# Reading a nanobody interface, substitution by substitution

The starting design is a 113-residue nanobody against a PsbP C-terminal domain-containing protein from Flavobacteriaceae. Every structure and binding effect here is computed, and none is measured.

Target: MKKYILLHLLILLASCATNLKVKQKENTVLENQLNSLEYKLVLPENWHSFLDIHREIGYKPIGQNSKYPDIQIQVRTIPKTKDTNLTLSEVVAKESTNKRFVTDYFREETIIETKFGKTYIVDEKFNMNLKYHIIRHMYFEYNLSFYSYSYYANSASFNKYIDDYGVMFESLKFN

Starting design: QVQLQESGGGLVQPGGSLRLSCAASGTIRRFFGMGWYRQAPGKERELVASIYESGSIIYAESVEGRFTISRDNVKNTLYLQMNSLKPEDTAMYYCRDFFSESWGQGTQVTVSS

Predicted structure:
Amino acid sequence: MKKYILLHLLILLASCATNLKVKQKENTVLENQLNSLEYKLVLPENWHSFLDIHREIGYKPIGQNSKYPDIQIQVRTIPKTKDTNLTLSEVVAKESTNKRFVTDYFREETIIETKFGKTYIVDEKFNMNLKYHIIRHMYFEYNLSFYSYSYYANSASFNKYIDDYGVMFESLKFN
Amino acid sequence: QVQLQESGGGLVQPGGSLRLSCAASGTIRRFFGMGWYRQAPGKERELVASIYESGSIIYAESVEGRFTISRDNVKNTLYLQMNSLKPEDTAMYYCRDFFSESWGQGTQVTVSS
């Protein structure tokens, strides 16, 4: 009787310790990736960093789903290929959402001047998996590399956080 | 290249009003955010008011209720209506475009009796 109770307590303690290790490991991976970033980004008070389902760094408001948020921001370095002589406009033309499973697709492109120089603003809107997506990308070339600064939202979240996206852009620095 | 030109500054008595304008020109633009800053002699440049893409507005505490920021997207012009002016509002006033980090050359506001 008492040996059996003690055995169940040991099993419960081992299960708790395993869960704590998994949480600590995930935090360490995120911290290591954050420390290796080639950019700095200042988050508003109600935002934090996370690893998305592809283990890429994203930023989201507090209270969002940890793996499938309705809103996130990402900074990407666009990988160079064997044909690395592409211009910014050619890179932008190649960067698009896979249209295989989307309906009601809309794309608008504008060009502005930012602190990083010539910048393409690409807005995409579409239905996929019974959800309406609204996505903004800012594409630019800086220090001989191509980047995207992206806002992944939907009709409910797009207007709610768009100013935070802009303020976070103001804080974005590379090197 | 974004170019910003401020106007509407001048000399005014305490309690008076001025309206500042900032004309934005250059590369094709979408509005994302702009603000008014001021710098008094010997002080750091400080934010006075800002307006963002959503229409959200922020005022410095010292000007809230007295100053009004607004924009005209057709004219690409930012405005600052300044009412109930005080001597401590004396400064060079600058317009800023947040994404390009461009500054105008400034317009002087002087409030004195």

Numbering runs sequentially along each chain, not by an antibody scheme.

The binder's CDR1 lies on the target's strands, with Phe32 against target Ile112 and Ile121. CDR2 meets a helix: Tyr52 rests on target Asp163 and Val167, Ser54 and Ser56 hydrogen-bond to that aspartate, and Glu53 forms a salt bridge with nearby target Arg136. In CDR3, Phe99 sits against target Met138, Gly166 and Phe169, Phe98 touches target Glu170, and Glu101 pairs with target Lys115.

Each step makes substitutions in the binder and compares the result with the running best.

## Step 1: Y52F, E53Q, E101L

A quick pass on Y52F, E53Q and E101L predicts much weaker binding. No reliable pose emerges, so only the old contacts offer clues. Neutralizing both glutamates removes the partners of target Arg136 and Lys115, a plausible cost, though no single substitution can be blamed.

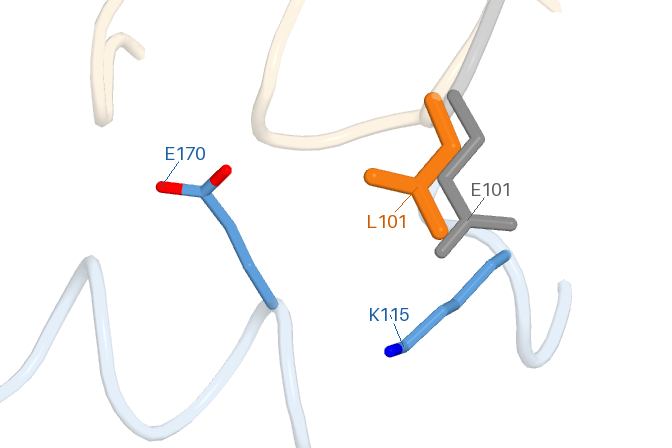
E101L overlaid on the earlier pose near target Lys115 and Glu170, with the old side chain gray, the new one orange and target residues blue. Throughout, dashed lines are the polar contacts of just the one model drawn; the text follows the consensus of the predictions, so the two can differ.

## Step 2: Y52T

If Y52T is made, the binder is expected to bind far worse. The model cannot place it confidently. Threonine keeps a hydroxyl but lacks the ring that covers target Asp163 and Val167, suggesting that this broad surface matters.

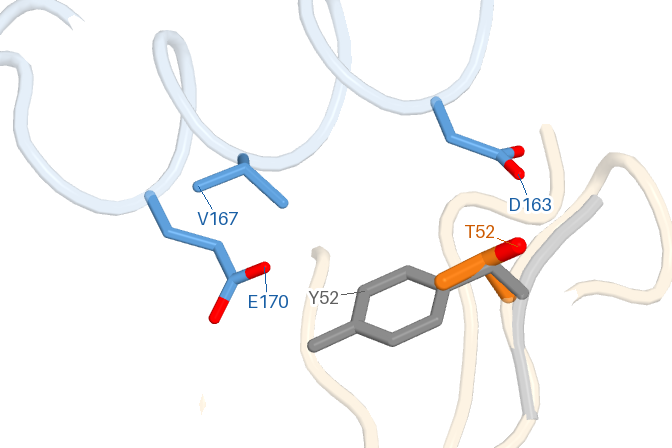
Y52T overlaid near target Asp163, Val167 and Glu170.

## Step 3: Y52F, F99L, E101I

Together, Y52F, F99L and E101I greatly weaken predicted binding. The pose is unresolved. Leucine offers less surface to target Met138 and Phe169, and isoleucine cannot pair with target Lys115; either could contribute.

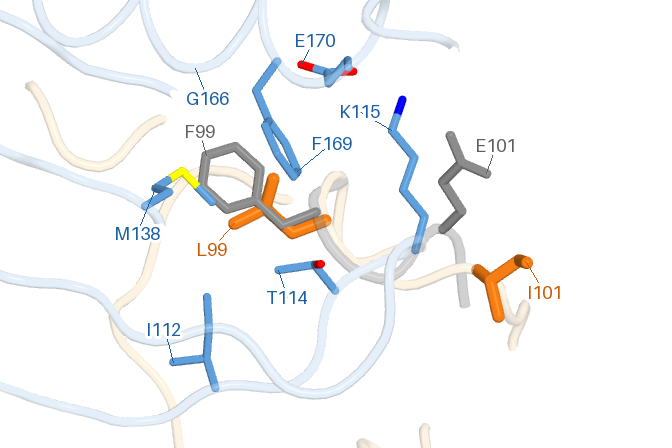
F99L and E101I overlaid near target Lys115, Met138 and Phe169.

## Step 4: Y52H, F98L, E101L

Flagging Y52H, F98L and E101L: probably far looser than the running best in the model. No dependable pose results. A smaller, more polar ring replaces the one on target Val167, the ring beside target Glu170 goes, and so does the charge facing target Lys115. These effects cannot be separated.

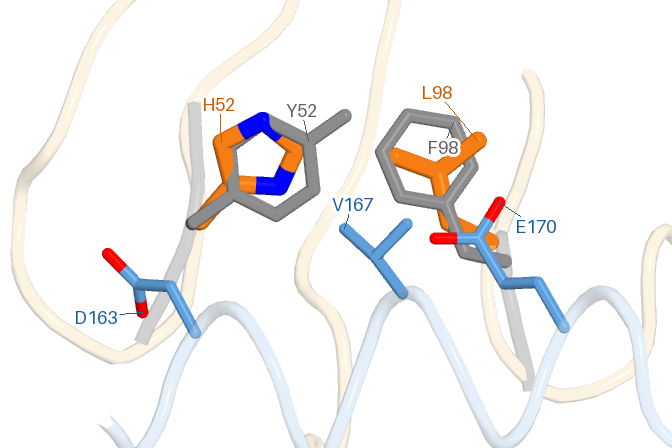
Y52H and F98L overlaid near target Asp163, Val167 and Glu170.

## Step 5: R29S, G33Y, F99Y

At first look, R29S, G33Y and F99Y seem to help predicted binding. Gly33 had no lasting contact, whereas Tyr33 lies across target Gly166, Val167 and Glu170 and hydrogen-bonds to the glutamate. A glycine on a helix leaves room for a ring to approach closely.

Tyr99 keeps the phenylalanine's contacts, including a backbone hydrogen bond with target Lys115. Ser29 gives up only a glancing touch on target Ile112, and binder Glu53 gains contact with target Ile162. Tyr33 is the likeliest contributor, but it is not isolated. All three substitutions carry forward.

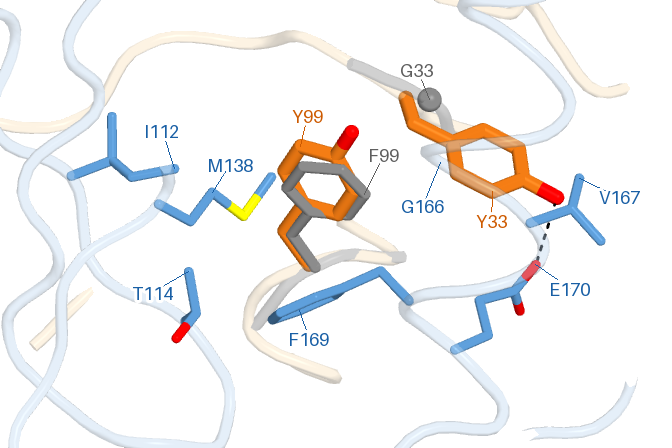
F99Y and G33Y with target Met138, Gly166, Val167, Phe169 and Glu170.

## Step 6: E53D, Y99K, S100G

With E53D, Y99K and S100G, the binder is predicted to bind much worse. Its placement is uncertain. Aspartate shortens the reach toward target Arg136, lysine brings charge to a largely hydrophobic patch, and glycine may loosen the loop beside target Glu113 and Thr114.

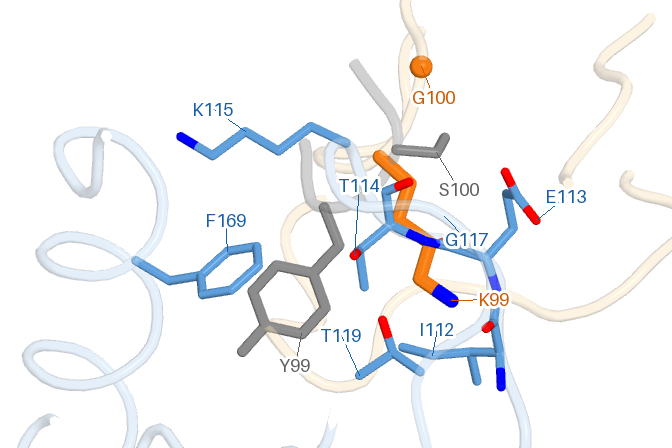
Y99K and S100G overlaid near target Glu113, Thr114 and Phe169.

## Step 7: Y52F, E53S, Y99F

The combination Y52F, E53S and Y99F sharply weakens modelled binding. There is no trustworthy pose. Both rings remain, and Phe99 worked in the starting pose, so suspicion falls on Ser53, which cannot form the salt bridge with target Arg136. That remains an inference.

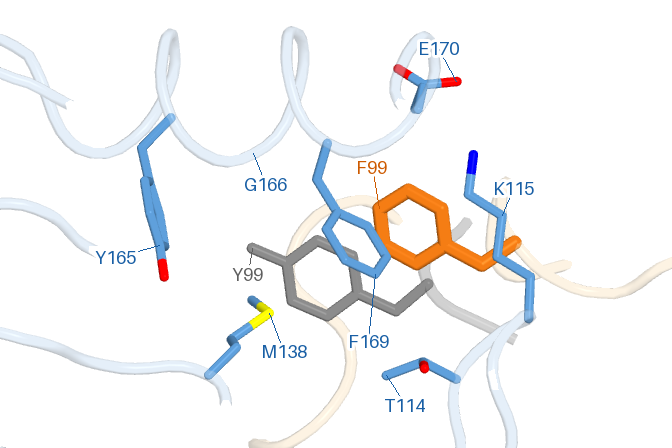
Y99F overlaid near target Met138, Gly166 and Phe169.

## Step 8: S56Q

S56Q earns a flag: predicted to be far looser than the running best. The binder finds no convincing position. Ser56 hydrogen-bonds to target Asp163, and although glutamine can also donate a hydrogen bond, it may be too long for this close approach.

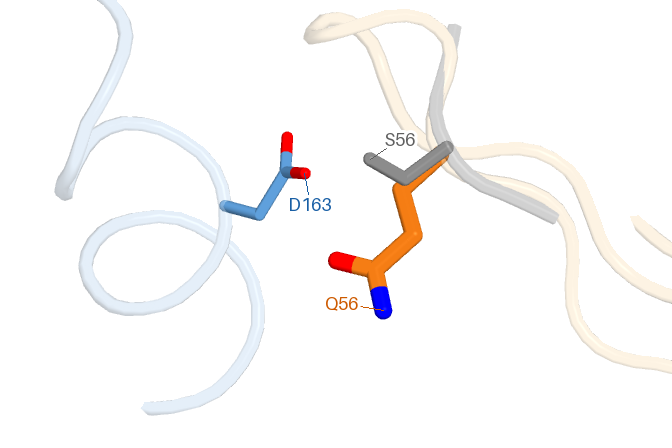
S56Q overlaid near target Asp163.

## Step 9: I28W, F32Y, E101L

On a quick pass, I28W, F32Y and E101L seem to hurt predicted binding badly. The pose is undetermined. Tryptophan adds bulk where Ile28 only grazed target Ile111, tyrosine brings a hydroxyl toward target Ile112 and Ile121, and the partner of target Lys115 disappears again. Any of these might matter.

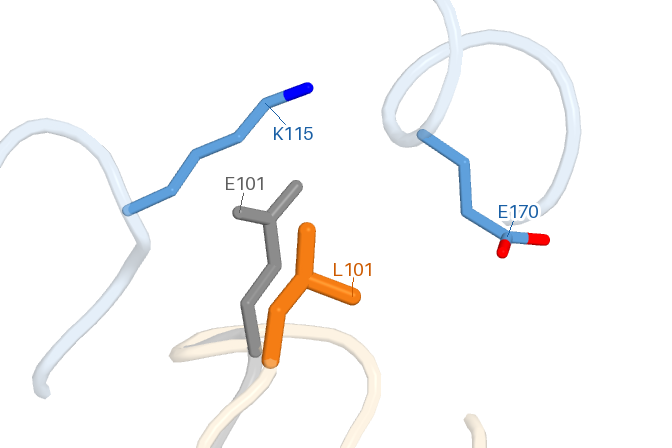
E101L overlaid near target Lys115 and Glu170.

## Step 10: Y52N, S54G, Y99S

If Y52N, S54G and Y99S are made, far weaker binding is expected. No arrangement is credible. Two interface rings vanish along with a hydroxyl that bonds to target Asp163, so the loss may be spread over several sites.

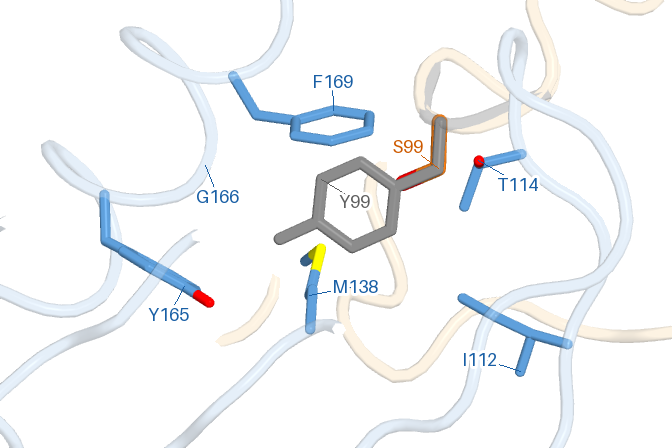
Y99S overlaid near target Met138, Gly166 and Phe169.

## Step 11: Y52F

Y52F alone strengthens predicted binding. The ring still rests on target Asp163 and Val167, so the hydroxyl appears dispensable. Elsewhere, binder Arg30 gains a salt bridge with target Glu108 and a hydrogen bond to target Thr110, which binder Phe31 now also touches. Binder Phe32 leaves target Ile112 and Ile121, and binder Tyr33 leaves target Val167.

The unchanged local contacts do not explain the gain. Still, step 7's loss now points to its other substitutions or their combination. Y52F carries forward.

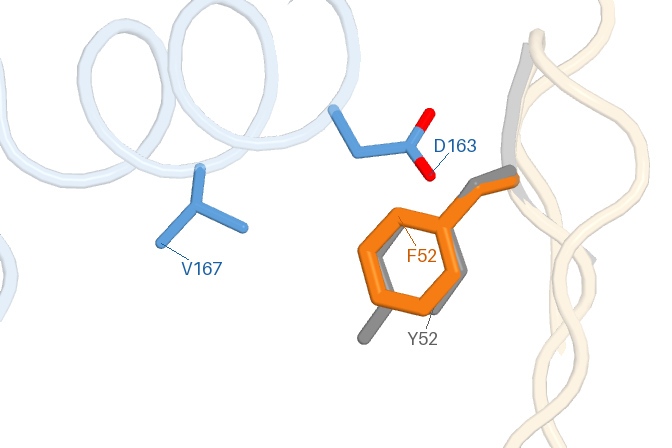
Y52F with target Asp163 and Val167.

## Step 12: Y33G, Y99L, E101V

Flagging Y33G, Y99L and E101V: likely much looser than the running best, by prediction. The model settles on no pose. The variant strips both rings from around target Gly166 and removes the charge facing target Lys115, leaving several possible causes.

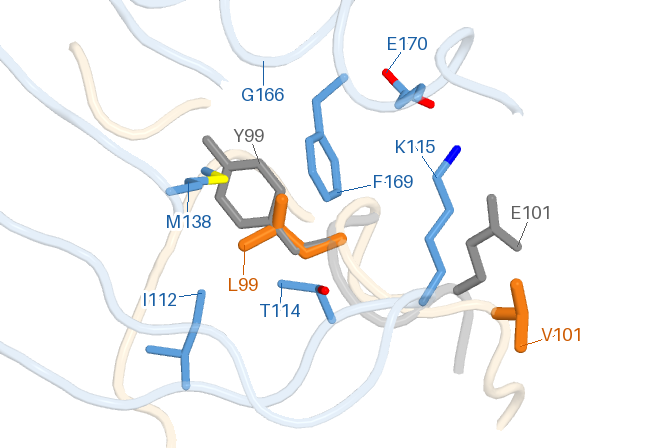
Y99L and E101V overlaid near target Lys115, Met138 and Phe169.

## Step 13: E101S

A first look at E101S suggests that it hurts predicted binding. Glutamate lay against target Lys115 and formed a salt bridge; serine only brushes it. This isolated change supports a long, acidic side chain here. The loss is milder than in the combinations that replaced Glu101, hinting that their other changes, or a hydrophobic replacement, added to the cost.

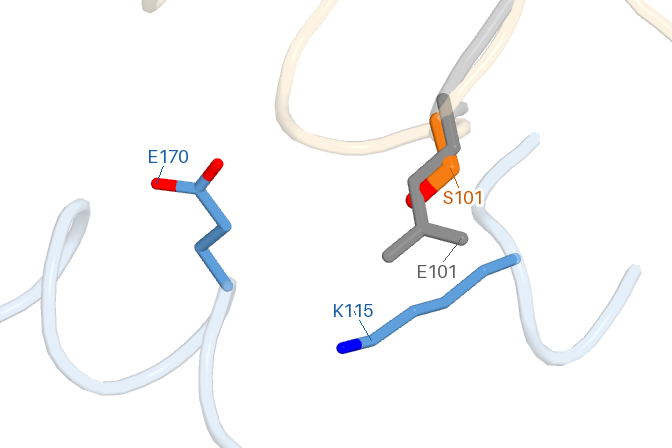
E101S with target Lys115 and Glu170.

## Step 14: F31K, Y33G

Given F31K and Y33G, the binder should bind far worse, according to the model. Its pose cannot be trusted. Phe31 lay against target Thr110, Ile112, Ile121 and Arg136, where lysine might face both hydrophobic neighbours and a like charge. Removing Tyr33 confounds that reading.

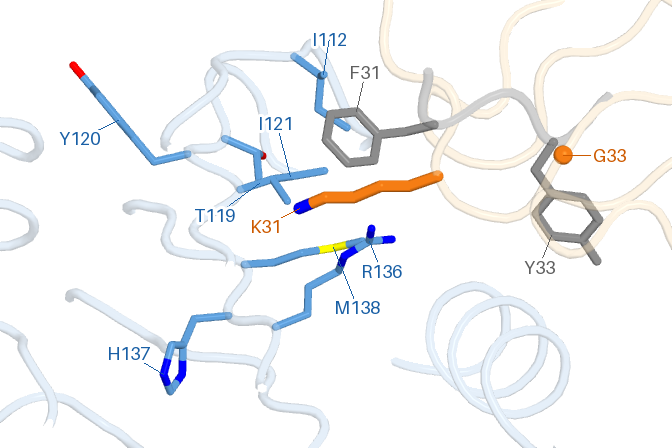
F31K and Y33G overlaid, with target Ile112, Ile121 and Arg136.

## Step 15: Y33A, S54T, F98L

Y33A, S54T and F98L greatly weaken computed binding. No clear pose is found. Shrinking positions 33 and 98 removes two rings that touch target Glu170, while threonine's methyl may crowd target Asp163. Their shares are unknown.

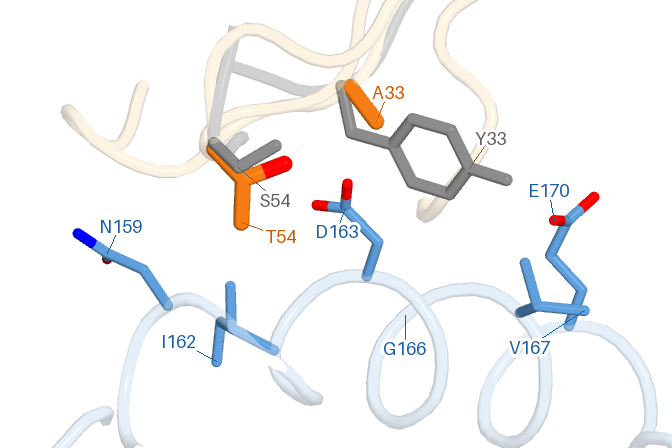
Y33A and S54T overlaid near target Asp163, Gly166 and Glu170.

## Step 16: F31L, F98M

F31L and F98M get a flag: probably tighter than the running best in the prediction. Yet Leu31 keeps no lasting target contact, and Met98 only skims target Glu170. Binder Arg30 also loses its polar links to target Glu108, Thr110 and Asp123.

In exchange, binder Thr27 meets target Ile111 and forms a backbone hydrogen bond with target Glu113, while binder Ser29 settles on target Thr110. CDR1 may fit the strand better, but neither substitution can be credited alone. Both carry forward.

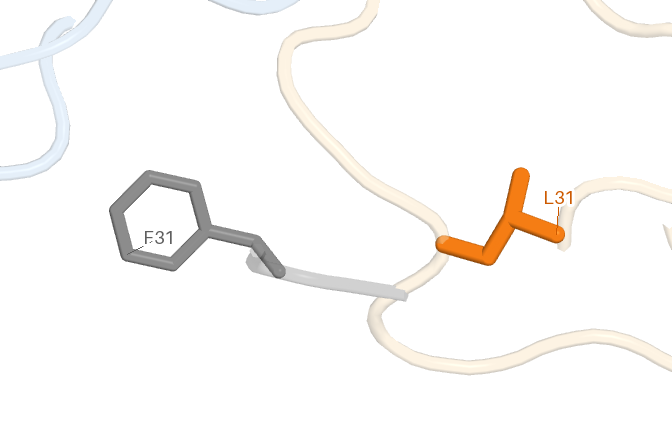
F31L with the old binder laid onto the new pose, and no target residue close enough to draw.

## Step 17: Y59F, Y99R

A quick pass on Y59F and Y99R indicates a large loss of predicted binding. The placement is unreliable. Tyr59 had no persistent target contact, so the likelier cause is charged arginine replacing the ring against target Met138 and Phe169.

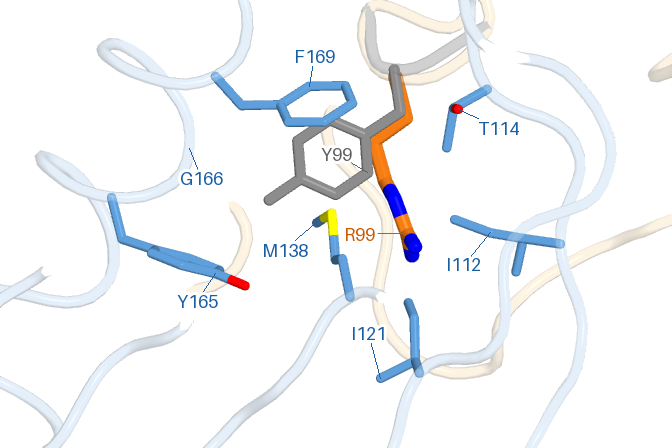
Y99R overlaid near target Met138, Gly166 and Phe169.

## Step 18: Y33G, S54A

If Y33G and S54A are made, predicted binding is far worse. The pose shifts. Gly33 loses the tyrosine's contacts with target Gly166, Val167 and Glu170, and Ala54 keeps only the backbone hydrogen bond to target Asp163. Binder Val2 and Thr27 lose packing on the target's 111–113 strand, while binder Phe32 picks up target Arg136. Both substituted side chains plausibly helped hold the binder in place.

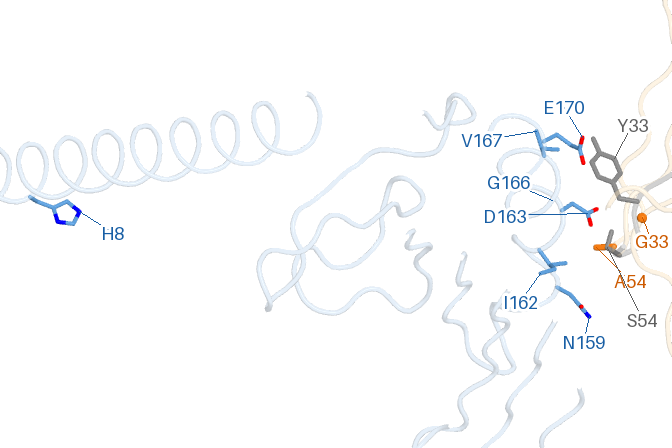
Y33G and S54A with target Asp163, Gly166, Val167 and Glu170.

## The final design and what this target wants

The best design comes from step 16 and carries R29S, F31L, G33Y, Y52F, F98M and F99Y. Its predicted binding is far better than the start's, and its interface is confidently modelled.

Final design: QVQLQESGGGLVQPGGSLRLSCAASGTISRLFYMGWYRQAPGKERELVASIFESGSIIYAESVEGRFTISRDNVKNTLYLQMNSLKPEDTAMYYCRDMYSESWGQGTQVTVSS

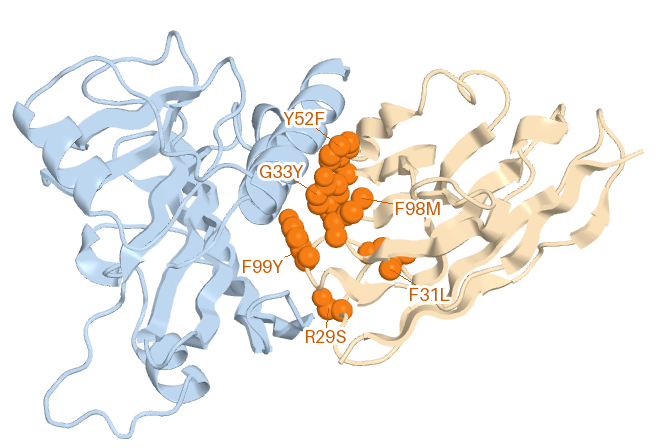
The final complex, with the target pale blue, the binder pale orange and side chains that differ from the start as orange spheres.

The predictions favor three aromatic binder residues along the target's helix: Tyr33 over Gly166, Val167 and Glu170; phenylalanine at 52 over Asp163 and Val167; and tyrosine or phenylalanine at 99 against Met138, Gly166 and Phe169. They also favor small hydroxyl side chains at binder positions 54 and 56 for target Asp163, and glutamates at 53 and 101 for target Arg136 and Lys115. Binder positions 31 and 98 need no ring, at least as the leucine and methionine pair.

Single substitutions argue against threonine at 52, glutamine at 56 and serine at 101. With less certainty, since the evidence comes from combinations, the predictions also disfavor shrinking Tyr33, replacing Ser54 or Glu53, and putting a non-aromatic or positively charged side chain at 99.